# Mutating an antibody Fv against an archaeal ArsR-type helix-turn-helix protein

The site on this HTH arsR-type domain-containing protein from a Thermoprotei archaeon is mostly helical and mixes aliphatic side chains with charges of both signs. A binder has to cover the nonpolar surface without leaving neighboring polar groups buried and unpaired.

Target sequence: MPEKILSVTEALRNPRRRLIVSYLIERLEVPFSKLARELNMSAGTLYNHLAILLRVGLINMYRKRGRVFVRINEELLINKRVNKCVSSV

Starting Fv: VH: EVQLVESGGGLVQPGGSLRLSCAASGFTFSDALMNWVRQAPGKGLEWVGFIRNKRYGSTTEYSTSVKGRFTISRDNSKNTLYLQMNSLRAEDTAVYYCARMRFLLGFDFWGQGTLVTVSS VL: DIQMTQSPSSLSASVGDRVTITCRASSSVLYFHWYQQKPGKAPKLLIYDATNLQSGVPSRFSGSGSGTDYTLTISSLQPEDFATYYCQQSDFLIATFGQGTKLEIK

Modelled complex:
Amino acid sequence: MPEKILSVTEALRNPRRRLIVSYLIERLEVPFSKLARELNMSAGTLYNHLAILLRVGLINMYRKRGRVFVRINEELLINKRVNKCVSSV
Amino acid sequence: EVQLVESGGGLVQPGGSLRLSCAASGFTFSDALMNWVRQAPGKGLEWVGFIRNKRYGSTTEYSTSVKGRFTISRDNSKNTLYLQMNSLRAEDTAVYYCARMRFLLGFDFWGQGTLVTVSS
Amino acid sequence: DIQMTQSPSSLSASVGDRVTITCRASSSVLYFHWYQQKPGKAPKLLIYDATNLQSGVPSRFSGSGSGTDYTLTISSLQPEDFATYYCQQSDFLIATFGQGTKLEIK
Repeated sequence: MPEKILSVTEALRNPRRRLIVSYLIERLEVPFSKLARELNMSAGTLYNHLAILLRVGLINMYRKRGRVFVRINEELLINKRVNKCVSSV
Repeated sequence: EVQLVESGGGLVQPGGSLRLSCAASGFTFSDALMNWVRQAPGKGLEWVGFIRNKRYGSTTEYSTSVKGRFTISRDNSKNTLYLQMNSLRAEDTAVYYCARMRFLLGFDFWGQGTLVTVSS
Repeated sequence: DIQMTQSPSSLSASVGDRVTITCRASSSVLYFHWYQQKPGKAPKLLIYDATNLQSGVPSRFSGSGSGTDYTLTISSLQPEDFATYYCQQSDFLIATFGQGTKLEIK
């Protein structure tokens, strides 16, 4: 089994995933294709990183008017759980 | 060209109040996450707090050292950041900087600061 | 709260020296930055996210590290590099600075 990422901290040890999160925090929601282009990632590479971020709850993904969108988890940013989520207790 | 200019510093007695302003230009102010950082004479940098951009509802967070006494606000129509300081103490004596944060990627632009001196 | 502890607090060095400044966080951090501040001036962002040089920063500056231990290196010190250096974490928008490292001319 490939290494299992179980926490926000583990997910963000990878610098590409930190870049994705930083981009999404600023913009809240972007189309998948725009995210791939802006970050200079192949669709496959981006999808693999997003799957990890989705599993740990940092993002959501959904379809809207035929396009796939990626959105940062607003609860982590708006309420005090952002400060506690990093600490994991 | 990005510019941040603080004003409103001065001498104030303990228990007094003072309002600082930071005039911003050269970027879309309403999209920016804006911070106050202070530096006591001869000391290091201390984060005071921030105000989120319009998209996040312009909500605020404060360091424990100032929470309840200081209020950060913004007027996006005037491209201006404010710091209302109440119940001032001697330990609040510092140069106060406004700074723009690129979400998680550090403070990329700083003003030149305004000095606040709290003394009897 | 996360504490950021820099070492050394001050040092003297000569032009041309290789200089290393370290910063230790009290717990693991993810978003880490370095700033330079000259007397009477505002701080200036030097390195963001541990290793990336901010625009306009000379290549003699470099950053490394992860988790709790981070390092700023100046490969060949120049006269304009005498300043105070601060580390800073910004995990999820909350900022904490180290106490600073003053670099003086020998």

All structures and binding outcomes here are predictions drawn from modeled interfaces, not measurements. Numbering runs sequentially along each chain. H: and L: mark the binder's heavy and light chains, and target residues carry no prefix.

In the starting design, which is the first running best, CDR-H2 hydrogen-bonds to the backbone at I25, E26 and L77, while CDR-H3 rests against S22, I25 and E26. The light chain reaches L12, R18 and V82.

## 1. H:Y56R

With H:Y56R, the complex is predicted to form less readily than that of the running best. In CDR-H2, H:Y56 hydrogen-bonds to the I25 backbone and lies against I25, L28 and L77. Arginine retains the I25 contacts, bonds to the R27 backbone and forms a salt bridge with E74, but gives up L28 and L77. The pose shifts, and H:L104 leaves I25. Here the new charge pair apparently fails to repay the lost packing.

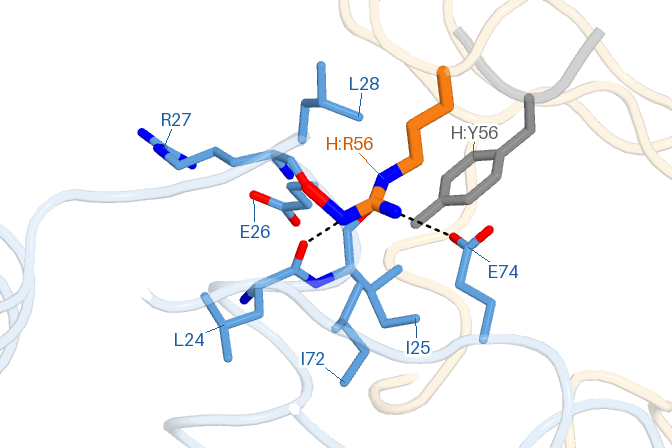
H:Y56R near I25, L28 and E74, with the old side chain gray, the new one orange and target residues blue. Throughout, dashed lines are the polar contacts of just the one model drawn; the description keeps to bonds found in a majority of the models.

## 2. H:N53G + H:R55K + L:Y31H

Per the model, H:N53G + H:R55K + L:Y31H probably impairs recognition of the target. In the running best, H:N53 only grazes E26, H:R55 bonds to the E26 backbone and rests on R27, and L:Y31 in CDR-L1 engages R18 through packing and a backbone hydrogen bond. The shorter replacements may not reach these partners, but the variant has no reliable pose in which to check.

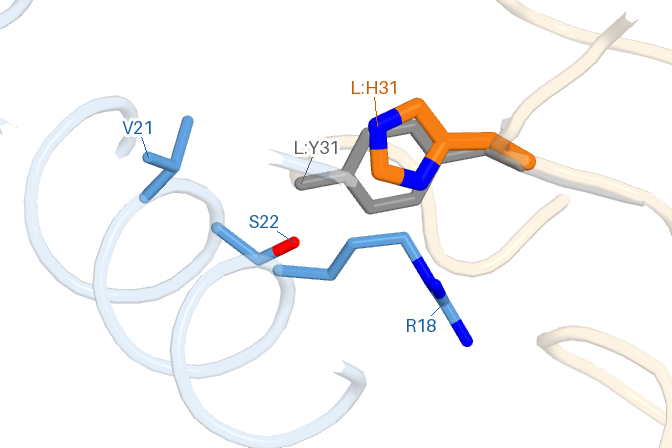
L:Y31H near R18, V21 and S22, overlaid on the earlier design's pose.

## 3. H:L104N + H:L105S + L:D49Q

Predicted binding by the H:L104N + H:L105S + L:D49Q variant trails that of the running best by a wide margin. The two CDR-H3 leucines cover I25 and S22, respectively, and L:D49 in CDR-L2 forms a salt bridge with R18. The mutations remove nonpolar surface and a complementary charge together. Either loss could matter, and the model cannot place the variant with confidence.

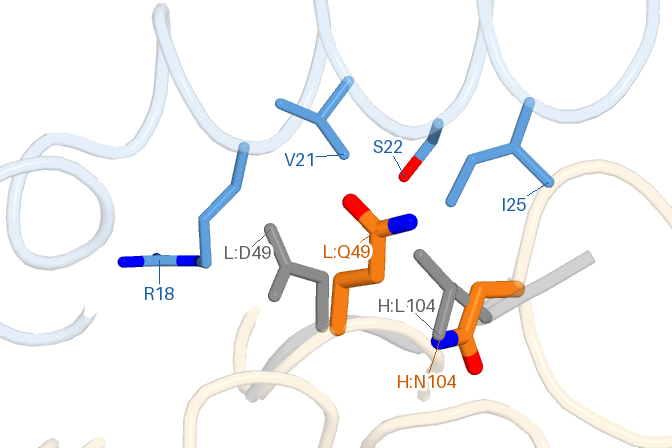
H:L104N and L:D49Q near R18, S22 and I25, overlaid on the earlier design's pose.

## 4. L:L30F

The L:L30F mutant should bind the target far more avidly than the running best. Leucine at this CDR-L1 position touches only L12, whereas phenylalanine spans V8, T9 and L12. The broad ring plausibly covers this largely nonpolar patch more completely. H:L104 also moves from I25 to R18 and L19, and its backbone gains a hydrogen bond to S22. L:L30F is carried forward.

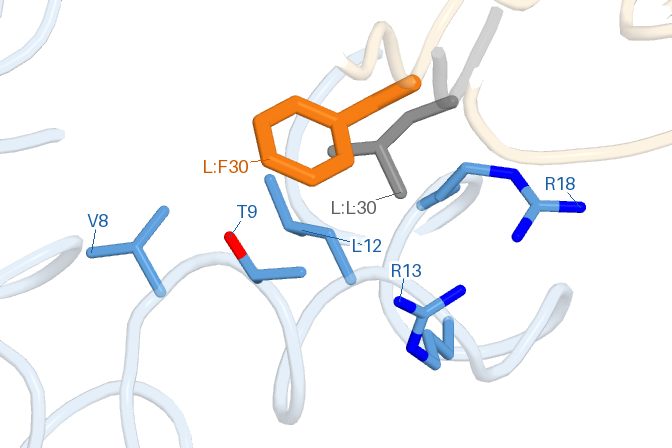
L:L30F beside V8, T9 and L12.

## 5. H:L104Y

The prediction for H:L104Y is an improvement. Tyrosine keeps the leucine's packing against R18 and L19 and its backbone bond to S22, so the local partners alone do not explain the gain. Elsewhere, H:R55 bonds to the E26 backbone, H:F103 meets I25 and L:F92 meets L12, while H:L105 and L:L93 lose packing. The larger side chain may seat the loops differently. H:L104Y joins L:L30F in the running best.

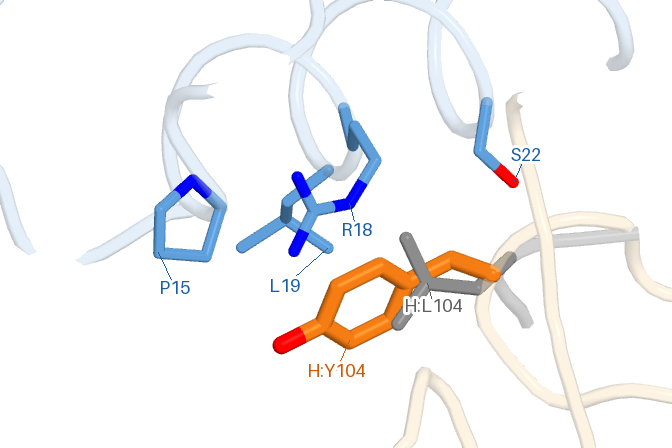
H:L104Y beside R18, L19 and S22.

## 6. H:R52K + L:F30W + L:F92R

Given H:R52K + L:F30W + L:F92R, the variant is expected to fall far short of the running best in binding. Beforehand, H:R52 bonds to the L77 backbone, L:F30 covers V8, L12 and V82, and L:F92 in CDR-L3 sits among L12, V21, I25 and L77. No dependable pose emerges. A charge among those aliphatic residues is a plausible cost, though it cannot be separated from the bulkier tryptophan or the shorter lysine.

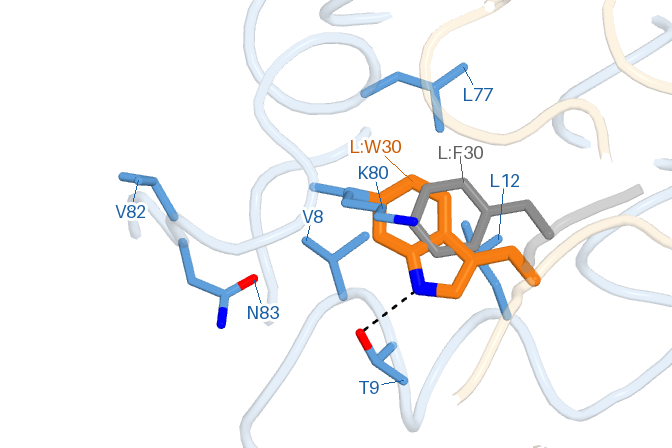
L:F30W near V8, L12 and V82.

## 7. H:R52P + H:F103Y + L:Y31K

If the binder carries H:R52P + H:F103Y + L:Y31K, the complex is predicted to form much less readily. Proline cannot donate the hydrogen bond that H:R52 makes to L77, and tyrosine adds a hydroxyl where H:F103 meets I25. Lysine puts a positive charge near R18, replacing a ring that packs against and bonds to both R18 and S22. The pose is uncertain, and no single mutation can be blamed.

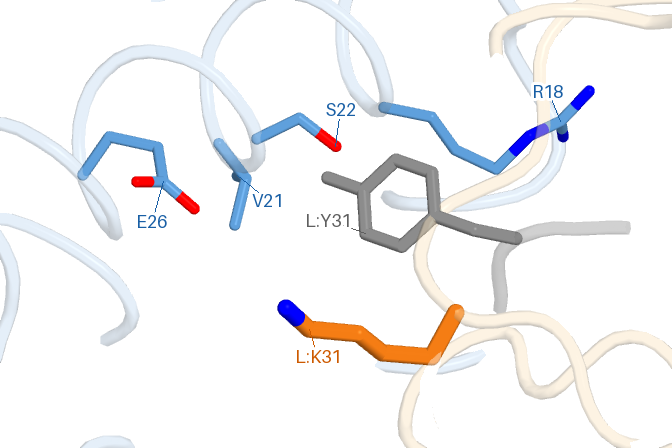
L:Y31K near R18, V21 and S22.

## 8. L:F92M

According to the model, L:F92M probably impairs recognition severely. Phenylalanine contacts L12, V21, I25 and L77, but methionine keeps only L77 and turns to K80. H:R52 trades its L77 bond for a salt bridge with E74, H:R55 loses its bond to E26, and L:F30 leaves V8. Hydrophobicity alone seems insufficient at a position that the phenyl ring fits.

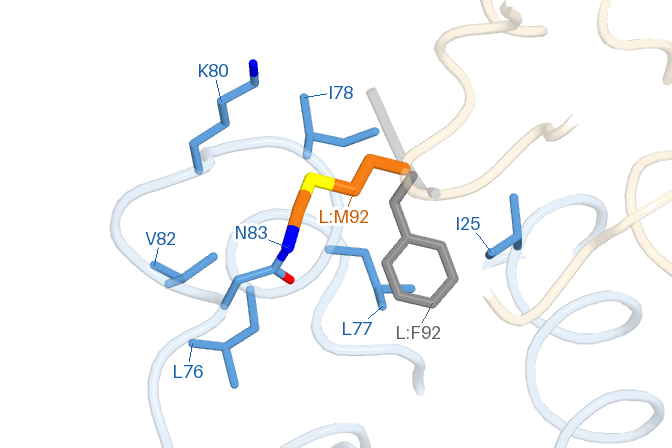
L:F92M near I25, L77 and K80.

## 9. L:F92Y

Modeled binding by the L:F92Y variant lags far behind that of the running best. Like methionine, tyrosine lies against L77 and K80 and abandons L12, V21 and I25. Packing also disappears between H:Y104 and R18 and between L:Y31 and S22. The hydroxyl may be hard to accommodate in the aliphatic cluster, and in this background the new placement does not compensate.

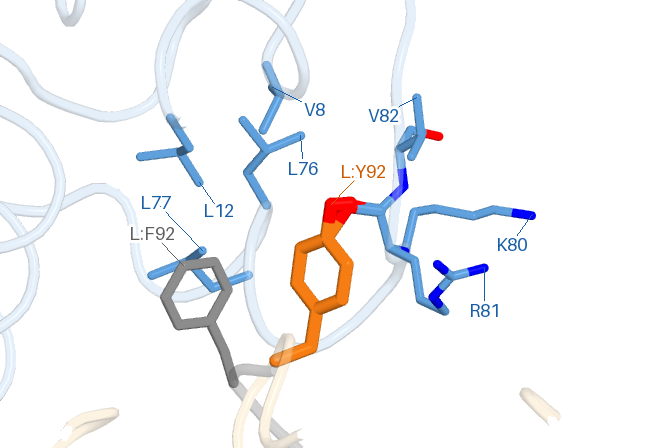
L:F92Y near L12, L77 and K80.

## 10. H:Y104F

The H:Y104F mutant is expected to bind far less avidly than the running best. H:Y104 packs against R18 and L19 and bonds to S22 through its backbone, all of which phenylalanine could do in principle, yet the variant yields no trustworthy pose. The result points to the hydroxyl, although the contacts do not reveal its role.

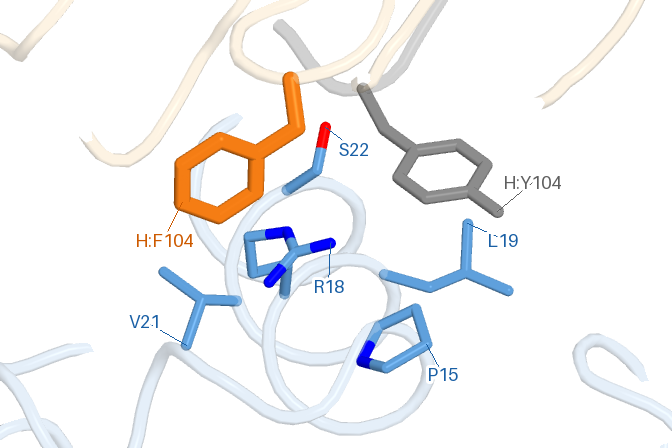
H:Y104F near R18, L19 and S22.

## 11. H:N53G + H:Y104R + L:D49S

For H:N53G + H:Y104R + L:D49S, the prediction is a large setback. Glycine removes the H:N53 side chain, which now bonds to the E26 backbone. Arginine replaces the ring lying against R18 and L19, while serine removes the salt bridge to R18. Repulsion near R18 is a reasonable guess, but the pose is unresolved and the individual effects are unknown.

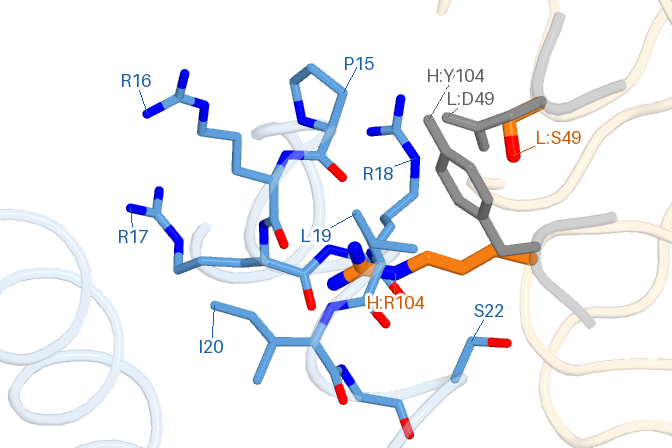
H:Y104R and L:D49S near R18, L19 and S22, overlaid on the earlier design's pose.

## 12. L:D91S

Given L:D91S, the variant is expected to roughly equal the running best in binding. Neither aspartate nor serine at this CDR-L3 position contacts the target consistently, which fits the neutral result, although neighboring L:F92 loses L12. The running best is unchanged.

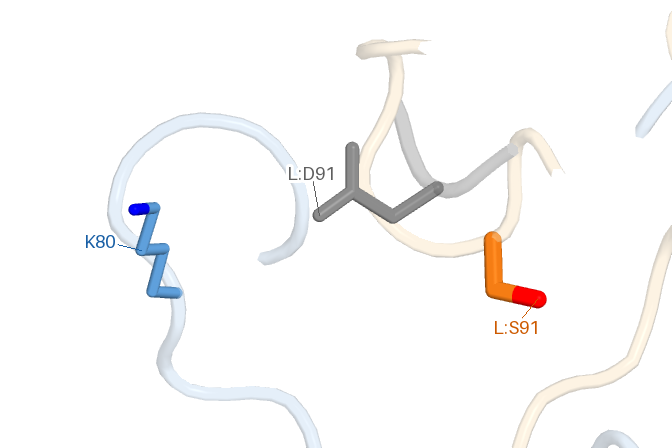
L:D91S with K80 of the target.

## 13. H:Y56R + L:D91S + L:F92Y

With H:Y56R + L:D91S + L:F92Y, the complex is predicted to form more readily than that of the running best. The pose shifts. H:R56 keeps the tyrosine's bond to the I25 backbone and its packing on L28, exchanges packing on I25 and L77 for E26, and forms a salt bridge with E74. L:Y92 leaves L12, V21 and I25 to lie along L77, K80 and R81, while L:S91 has no lasting contact.

H:R52 gives up its L77 bond and also pairs with E74, the framework residue H:E61 pairs with R81, and the H:F103 backbone bonds to S22. H:R55 loses contacts with E26 and L28.

Individually, L:F92Y and L:D91S are strongly unfavorable and neutral in this same background, and H:Y56R is unfavorable in the starting design. The gain therefore appears to belong to the combination, perhaps because the shifted pose supports several charge pairs at once. All three are carried forward.

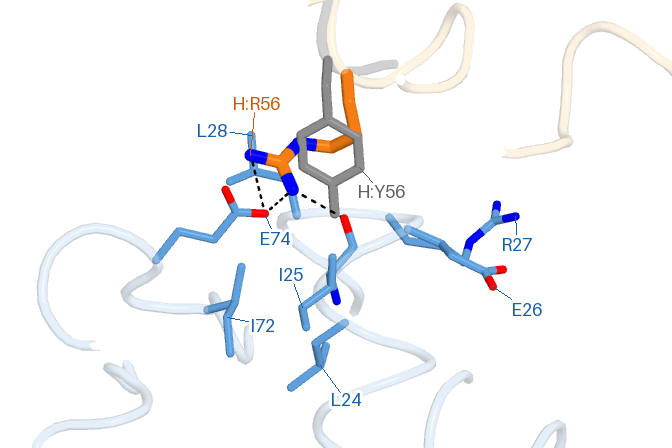
H:Y56R near I25, E26, L28 and E74, with the old binder overlaid on the new pose.

## 14. L:F30E

Per the model, L:F30E probably weakens recognition greatly. L:F30 rests on L12 and bonds to R18 through its backbone. Glutamate still touches L12 and gains a salt bridge with K80, but the R18 bond goes and the pose shifts. H:R52 loses E74, and H:R56 and H:R102 leave E26. The new charge pair seems a poor substitute for a ring beside nonpolar surface.

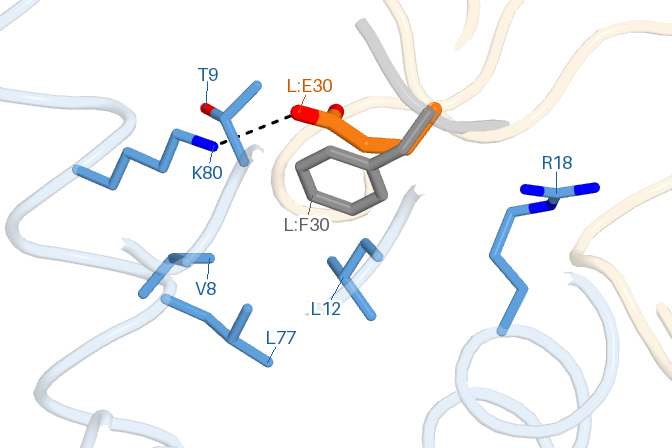
L:F30E near L12, R18 and K80.

## 15. L:Y92R

Predicted binding by the L:Y92R variant falls far below that of the running best. Arginine retains the tyrosine's packing on L77 and K80 but loses R81. The H:E61 salt bridge with R81 breaks, and H:R56 and H:R102 come off E26, although H:F103 gains Y23. A positive charge beside K80 and R81 is probably unfavorable.

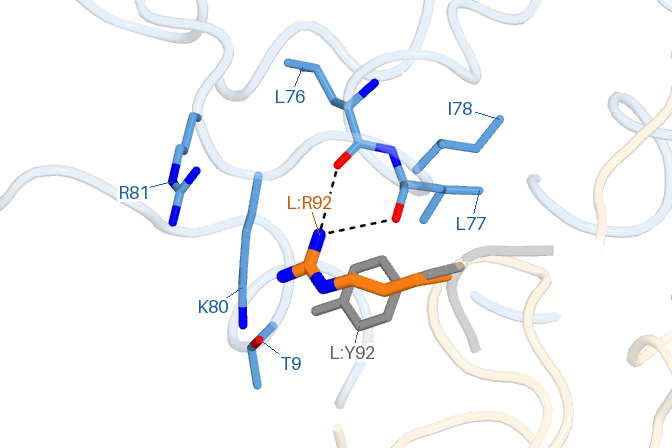
L:Y92R near L77, K80 and R81.

## The final design and what the target favors

The best design overall is variant 13, which carries H:Y56R + H:L104Y + L:L30F + L:D91S + L:F92Y. Its interface is modeled with confidence, and it is predicted to bind far better than the starting design.

Final Fv: VH: EVQLVESGGGLVQPGGSLRLSCAASGFTFSDALMNWVRQAPGKGLEWVGFIRNKRRGSTTEYSTSVKGRFTISRDNSKNTLYLQMNSLRAEDTAVYYCARMRFYLGFDFWGQGTLVTVSS VL: DIQMTQSPSSLSASVGDRVTITCRASSSVFYFHWYQQKPGKAPKLLIYDATNLQSGVPSRFSGSGSGTDYTLTISSLQPEDFATYYCQQSSYLIATFGQGTKLEIK

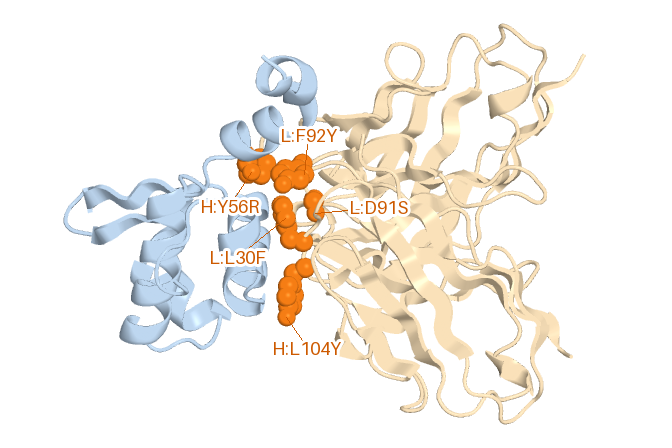
The final complex, with the target pale blue, the binder pale orange and side chains that differ from the start as orange spheres.

The predictions favor specific aromatic side chains along the helices: phenylalanine at L:30 against L12, and tyrosine at H:104 against R18 and L19. L:Y31 and L:D49 engage R18, and H:F103 covers I25, though none of these three is tested alone.

Positions H:56 and L:92 are best chosen together. The earlier pose favors H:Y56 with L:F92 among aliphatic residues. The preferred final pose, which also includes L:S91, places H:R56 and H:R52 at E74, L:Y92 along L77, K80 and R81, and H:E61 at R81.

The predictions disfavor glutamate at L:30, phenylalanine at H:104, and methionine or arginine at L:92. They also argue against adding a salt bridge at the expense of packing, unless the rest of the interface gains with it.